Mutating a minibinder against a DUF4286 family protein

The target is a DUF4286 family protein from an Alphaproteobacteria bacterium.

Target sequence: MYVKVVQFTSTSKMQKDMLGAYLQNIWFPQLIELGALSCRYVSLDGTKSMMINMFPDEAIGDSVKVGREEQRNELVQQHKFTVFKGYSEYFLEK

Starting binder sequence: MSRRKEEAIRRFIATLMKIMKEYIKELIEALEDDDDDHKSKDDDDDDLELSEDAQEIIDDLKDFFKDYVKQLSILLKFY

Modelled complex:
Amino acid sequence: MYVKVVQFTSTSKMQKDMLGAYLQNIWFPQLIELGALSCRYVSLDGTKSMMINMFPDEAIGDSVKVGREEQRNELVQQHKFTVFKGYSEYFLEK
Amino acid sequence: MSRRKEEAIRRFIATLMKIMKEYIKELIEALEDDDDDHKSKDDDDDDLELSEDAQEIIDDLKDFFKDYVKQLSILLKFY
Repeated sequence: MYVKVVQFTSTSKMQKDMLGAYLQNIWFPQLIELGALSCRYVSLDGTKSMMINMFPDEAIGDSVKVGREEQRNELVQQHKFTVFKGYSEYFLEK
Repeated sequence: MSRRKEEAIRRFIATLMKIMKEYIKELIEALEDDDDDHKSKDDDDDDLELSEDAQEIIDDLKDFFKDYVKQLSILLKFY
């Protein structure tokens, strides 16, 4: 499985809440339709949050990036974000 | 616009309205707890004259709402 983690630091608590609503209602459903296996949102302390999205492979995981550069540029005005990605090599699930 | 996209947008807006209502409620409750009401005894007074503290909270709400609408617009551009 290919894993993408995005950490966010929003400019305010309200911006964090608005981002969460967008991820929940718009972005995560789109990712699932495009082939994501799961999408998770984690609220952290203060204005920080993250999403953890899992894909079958890197090709599917990176396909959602095409043509999104303007979208990312507008988001960084309201949220700092850092992307981590890689294949899940070792895991156990219950 | 597809039915699925329209439904997603409706859920998004409904969620945002719920968040905004809760935030406004908290601000109003803070205003009510912070302020003893100095009502005039004059019953003919129709003017909305607010204390300096209440006016500051109203100004903060205006700024909050302006930022909220701005952020909603930016987020919707990506859909």

All structures and binding changes here are computed predictions, not measurements.

The starting binder is the first baseline. In its second helix, Phe65 makes no steady target contact. Is p.Phe65Ala expected to increase affinity for the target?

Prediction: No; little change is expected, and the baseline stays. Ala65 also makes no steady contact, so this ring seems to contribute little to the interface.

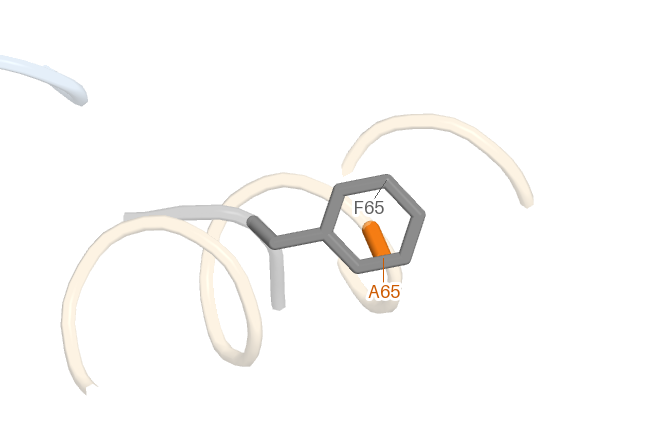
Position 65 in p.Phe65Ala, with no target residue near enough to draw; close-ups show old side chains in gray, new ones in orange and target residues in blue. Dashes in these pictures mark polar contacts in a single prediction; some don't hold up in repeat predictions, and the text doesn't count them.

Near the binder's C-terminus, Phe78 lies against target Glu70 and Gln71, and Tyr79 against target Gln30. How does combining p.Phe78Met and p.Tyr79Phe change predicted binding?

Prediction: It leaves binding about as is, and neither mutation is kept. Met78 retains only the Gln71 contact, and Phe79 has no steady partner. New contacts elsewhere, including a hydrogen bond from binder Tyr23 to target Lys13, may compensate.

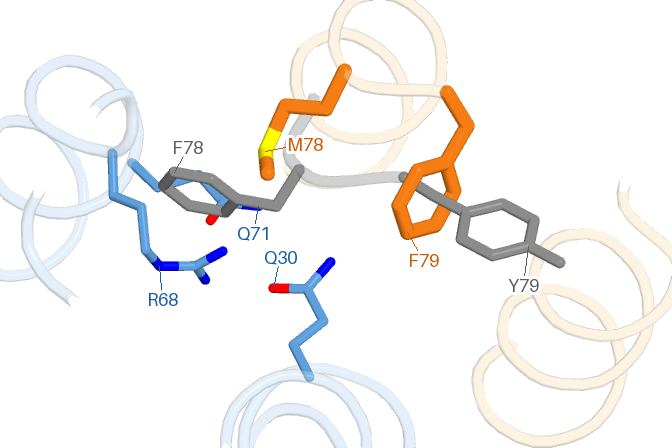
The p.Phe78Met and p.Tyr79Phe mutations with target Gln30, Arg68 and Gln71.

In the binder's first helix, Arg11 rests on target Asn25 and hydrogen-bonds to its backbone. Does p.Arg11Tyr compromise predicted binding relative to the baseline?

Prediction: No, it roughly matches the baseline, which stays. Arginine may be dispensable here, but the candidate's placement is too uncertain to say what tyrosine does.

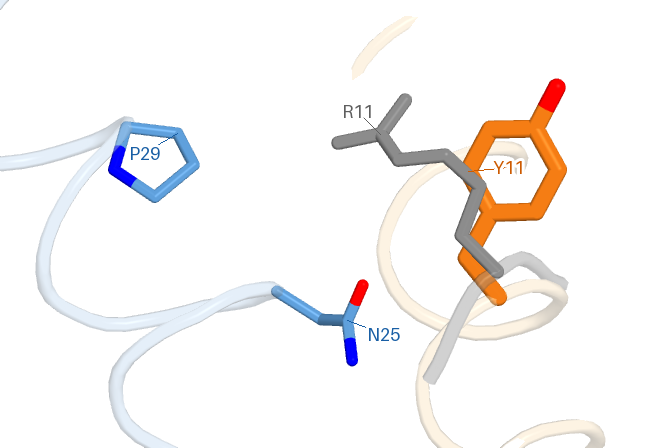
The p.Arg11Tyr mutation with target Asn25 and Pro29.

Tyr68, in the binder's second helix, only grazes target Met18. How would p.Tyr68Trp change modelled engagement with the target?

Prediction: It leaves engagement essentially unchanged and is not adopted. The larger ring brings no evident benefit, and no reliable bound arrangement emerges to explain why.

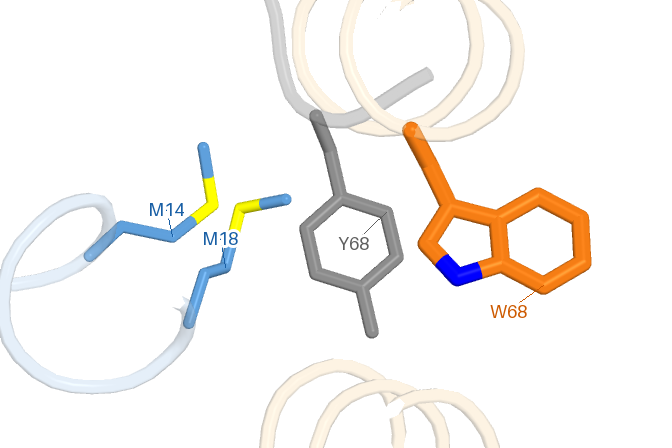
The p.Tyr68Trp mutation with target Met14 and Met18.

One helical turn earlier, binder Phe64 presses against target Met14. True or false: the p.Phe64Leu candidate would outperform the baseline in predicted binding.

Prediction: False, the two would roughly tie, so Phe64 stays. Leu64 touches both Met14 and Met18, suggesting that these flexible, nonpolar side chains accept an aliphatic partner as readily as an aromatic one.

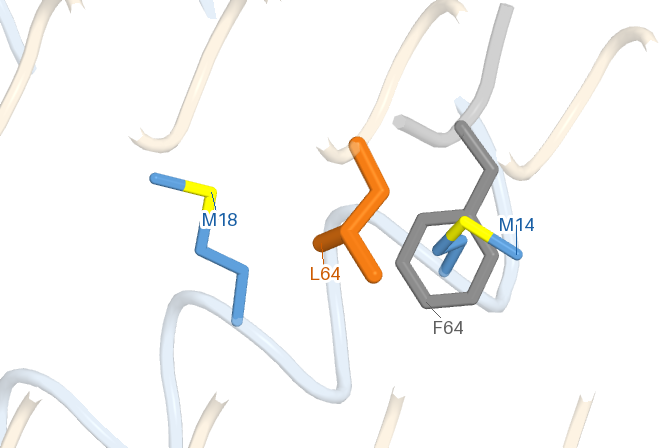
The p.Phe64Leu mutation with target Met14 and Met18.

The next candidate returns to binder Tyr68, at the edge of target Met18. Is p.Tyr68Phe expected to make the binder stickier?

Prediction: Yes, stickier, and this becomes the baseline. Phe68 still only brushes Met18, while contacts elsewhere are both gained and lost, so they offer no clear explanation. Possibly a ring with no polar group is easier to bury here than tyrosine or tryptophan.

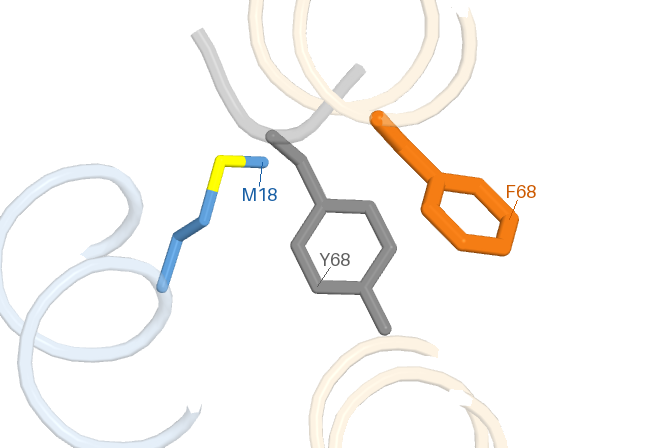
The p.Tyr68Phe mutation with target Met18.

Along the binder's first helix, Arg4 forms a salt bridge with target Glu33, and Phe12 nestles among target Ala21, Tyr22 and Ile26. Binder Tyr23 touches target Met14 and hydrogen-bonds to Asp17. Are p.Arg4Met, p.Phe12Leu and p.Tyr23Val together expected to increase affinity?

Prediction: No; a large decrease is expected, and the baseline stands. The candidate has no dependable placement. It gives up a positive charge and two aromatic rings at once, so no single mutation can be blamed.

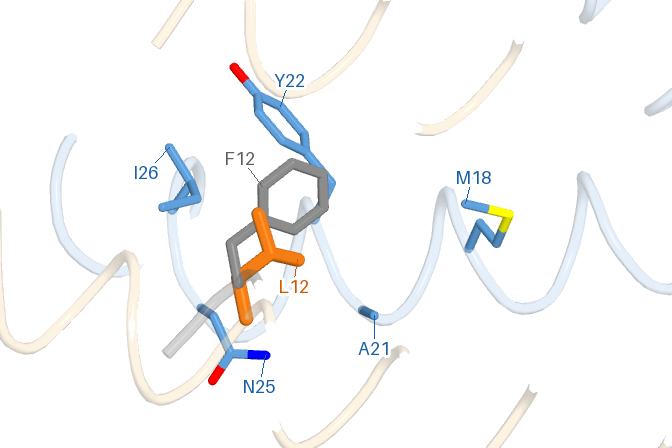
The p.Phe12Leu mutation with target Met18, Ala21, Tyr22, Asn25 and Ile26.

Leu16, in the binder's first helix, sits against target Met18 and Ala21. What does p.Leu16Lys do to predicted binding?

Prediction: It erodes binding severely and is dropped. No trustworthy pose results, but a likely cause is the cost of burying a long, charged side chain against two nonpolar residues.

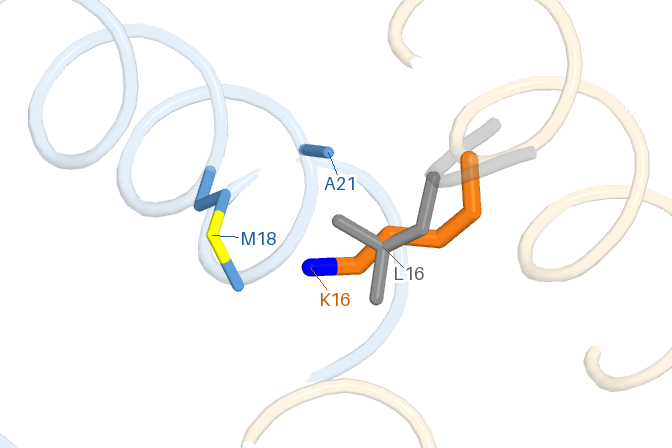
The p.Leu16Lys mutation with target Met18 and Ala21.

Binder Leu16 contacts target Met18 and Ala21, while binder Tyr23 contacts target Met14 and Asp17. Does pairing p.Leu16Gly with p.Tyr23His compromise predicted binding?

Prediction: Yes, it compromises it badly, and the baseline holds. The bound arrangement is uncertain. Glycine removes a side chain and histidine has less reach than tyrosine, but this candidate cannot separate their effects.

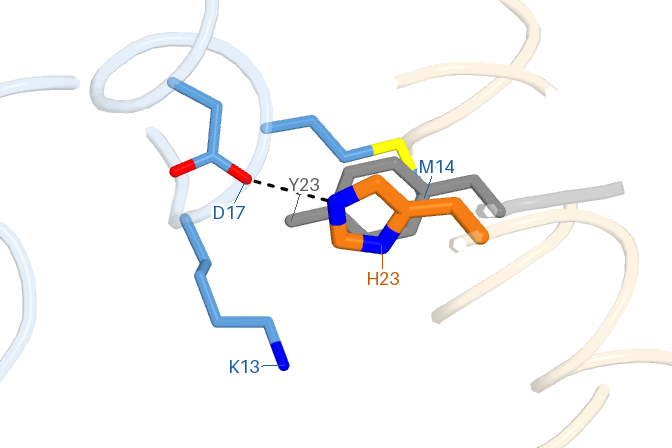
The p.Tyr23His mutation with target Lys13, Met14 and Asp17.

In the baseline, binder Phe64 now lies across both target Met14 and Met18. How would p.Phe64Tyr change modelled engagement?

Prediction: It weakens engagement, so Phe64 stays. Tyr64 touches the same methionines, while binder Asp67 loses contact with target Gln78. Since leucine is tolerated at position 64, the likely problem is a hydroxyl in nonpolar surroundings with no hydrogen bond to the target.

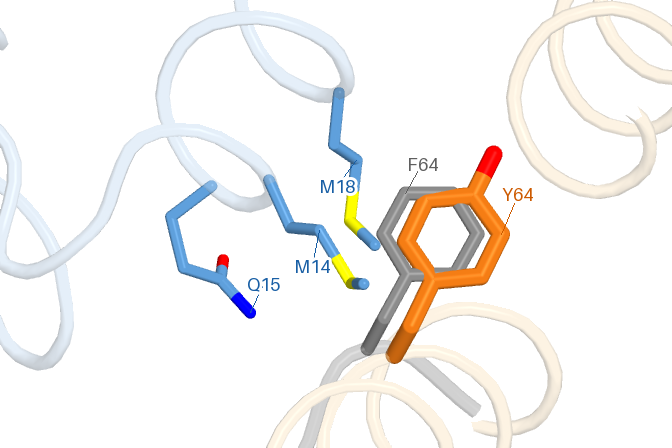
The p.Phe64Tyr mutation with target Met14, Gln15 and Met18.

In the binder's second helix, Lys70 forms a salt bridge with target Glu74. Binder Gln71 only skims the target's Met18, Tyr22, Gln71 and Leu75. True or false: a candidate with p.Lys70Arg and p.Gln71Leu would beat the baseline in predicted binding.

Prediction: True, it would outperform it, and both mutations carry forward. Arg70 keeps the salt bridge and adds a hydrogen bond to target Gln77. Leu71 settles against target Tyr22, and binder Leu75 gains contact with target Gln71. Arginine's extra hydrogen-bond donors and leucine's fit to a largely nonpolar site could each help.

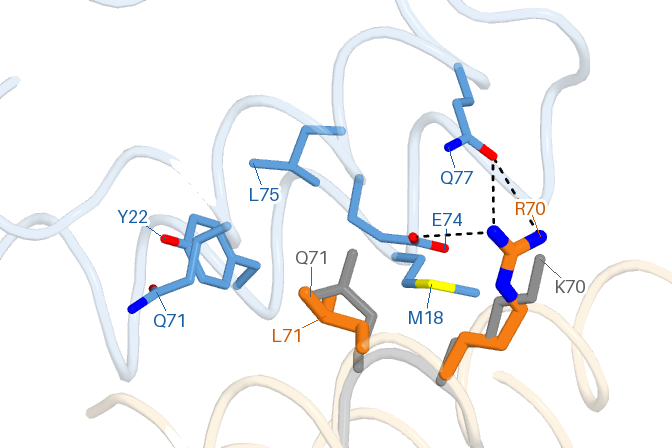
The p.Lys70Arg and p.Gln71Leu mutations with target Met18, Tyr22, Gln71, Glu74, Leu75 and Gln77.

Binder Arg4 pairs with target Glu33, while binder Leu75, in the second helix, leans on target Ile26 and Gln71. Are p.Arg4Lys and p.Leu75Arg together expected to make the binder stickier?

Prediction: No, far less sticky, and neither is kept. The candidate cannot be placed reliably. Lysine preserves the charge at position 4, so a new charge beside Ile26 is the likelier cause, though neither mutation is tested alone.

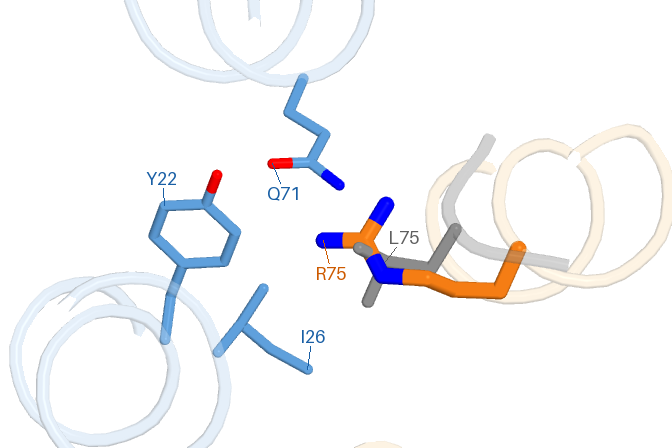
The p.Leu75Arg mutation with target Tyr22, Ile26 and Gln71.

Binder Phe12 sits among target Ala21, Tyr22 and Ile26, and binder Phe64 covers target Met14 and Met18. Are p.Phe12His and p.Phe64Tyr together expected to increase affinity?

Prediction: No; a large decrease is expected, leaving the baseline in place. His12 keeps those neighbors, adds Asn25 and hydrogen-bonds to Ala21's backbone, while Tyr64 retains both methionines. However, the binder shifts, its Leu16 loses contact, and its Glu22 approaches the like-charged target Asp17. Tyr64 alone does less harm on an earlier baseline, suggesting that the polar histidine adds to the loss.

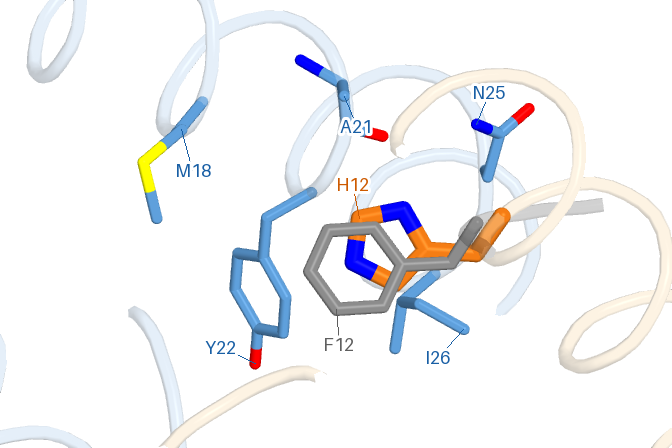
The p.Phe12His mutation with target Met18, Ala21, Tyr22, Asn25 and Ile26.

The next candidate changes only binder Phe12, the partner of target Ala21, Tyr22 and Ile26. What does p.Phe12Lys do to predicted binding?

Prediction: It erodes binding sharply, and Phe12 stays. No reliable pose emerges. This hydrophobic patch probably needs a broad nonpolar ring, consistent with the losses in the candidates containing Leu12 or His12.

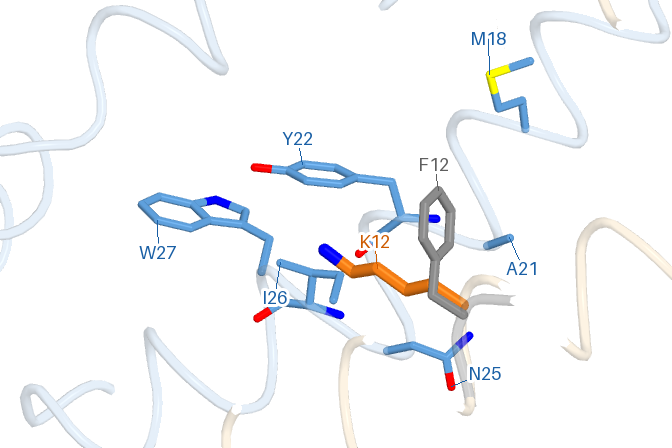
The p.Phe12Lys mutation with target Met18, Ala21, Tyr22, Asn25, Ile26 and Trp27.

Binder Leu16 still rests against target Met18 and Ala21. Does p.Leu16Gly on its own compromise predicted binding?

Prediction: No, it is an improvement and becomes the baseline. Gly16 makes no steady contact, but binder Phe68 now sits properly against Met18. Removing leucine may give those two room to meet, whereas lysine brings bulk and charge. This points to p.Tyr23His as the trouble in the earlier pair, although the baseline has since changed.

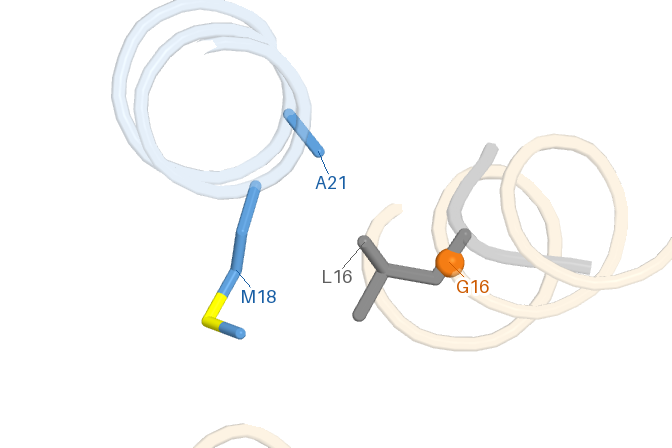
The p.Leu16Gly mutation with target Met18 and Ala21.

In the binder's first helix, Ala8 lightly touches target Asn25 and Ile26, and Arg11 lies against Asn25. In its second, Asp67 hydrogen-bonds to target Gln15, contacts Met18 and Gln78, and sits near the like-charged Glu74. How would p.Ala8Asn, p.Arg11Asn and p.Asp67His together change modelled engagement?

Prediction: They strengthen engagement, and all three are kept. Asn8 reaches target Pro29, and Asn11 stays against Asn25. His67 retains its Met18 and Gln78 contacts and hydrogen-bonds to Glu74 and Gln78, while binder Asp63 takes over the bond to Gln15. Replacing repulsion with a hydrogen bond plausibly helps, but no mutation is isolated.

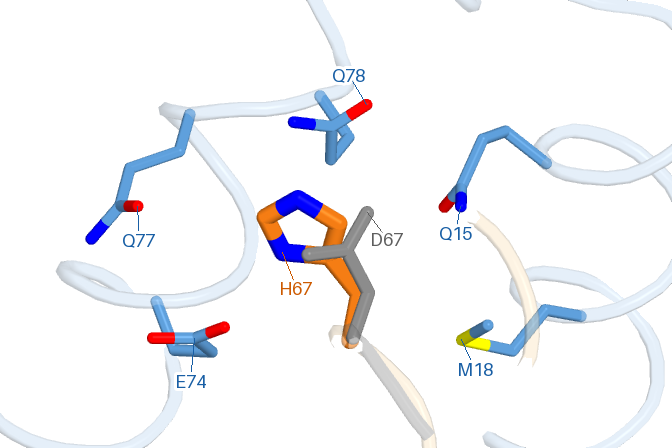
The p.Asp67His mutation with target Gln15, Met18, Glu74, Gln77 and Gln78.

This last candidate is the best overall, with a confidently modelled interface and far better predicted binding than the start. It carries p.Ala8Asn, p.Arg11Asn, p.Leu16Gly, p.Asp67His, p.Tyr68Phe, p.Lys70Arg and p.Gln71Leu.

Final binder sequence: MSRRKEENIRNFIATGMKIMKEYIKELIEALEDDDDDHKSKDDDDDDLELSEDAQEIIDDLKDFFKHFVRLLSILLKFY

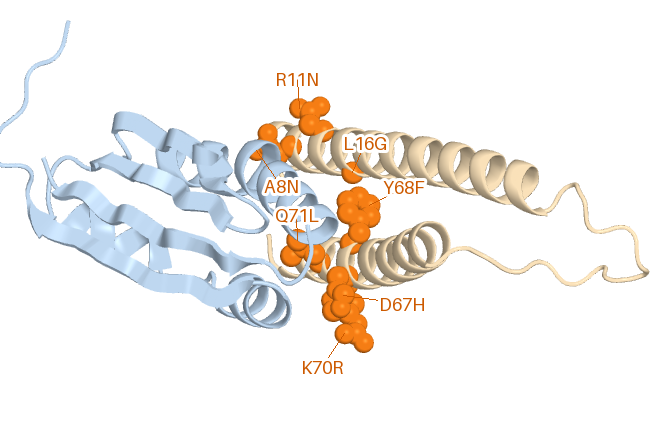
The final complex, with the target pale blue, the binder pale orange and side chains that differ from the start as orange spheres.

Against this target, the predictions favor a nonpolar center shared by both binder helices. Binder Phe12 covers target Ala21, Tyr22 and Ile26, with binder Leu71 and Leu75 also meeting Tyr22 and Ile26, respectively. The target's Met14 and Met18 suit phenylalanine or leucine at binder position 64 and phenylalanine at 68, with glycine at 16 apparently leaving useful room.

Around that center, they favor polar partners: binder Tyr23 for target Asp17, Thr15 for target Asn25, Asp63 for target Gln15, and His67 and Arg70 beside target Glu74, though none is tested alone. Binder positions 11, 65, 78 and 79 appear more forgiving. The predictions argue against lysine at 12 or 16 and tyrosine at 64 or 68. On evidence from combined mutations only, they also discourage replacing Tyr23, putting a charge at 75, or leaving an acidic residue at 67.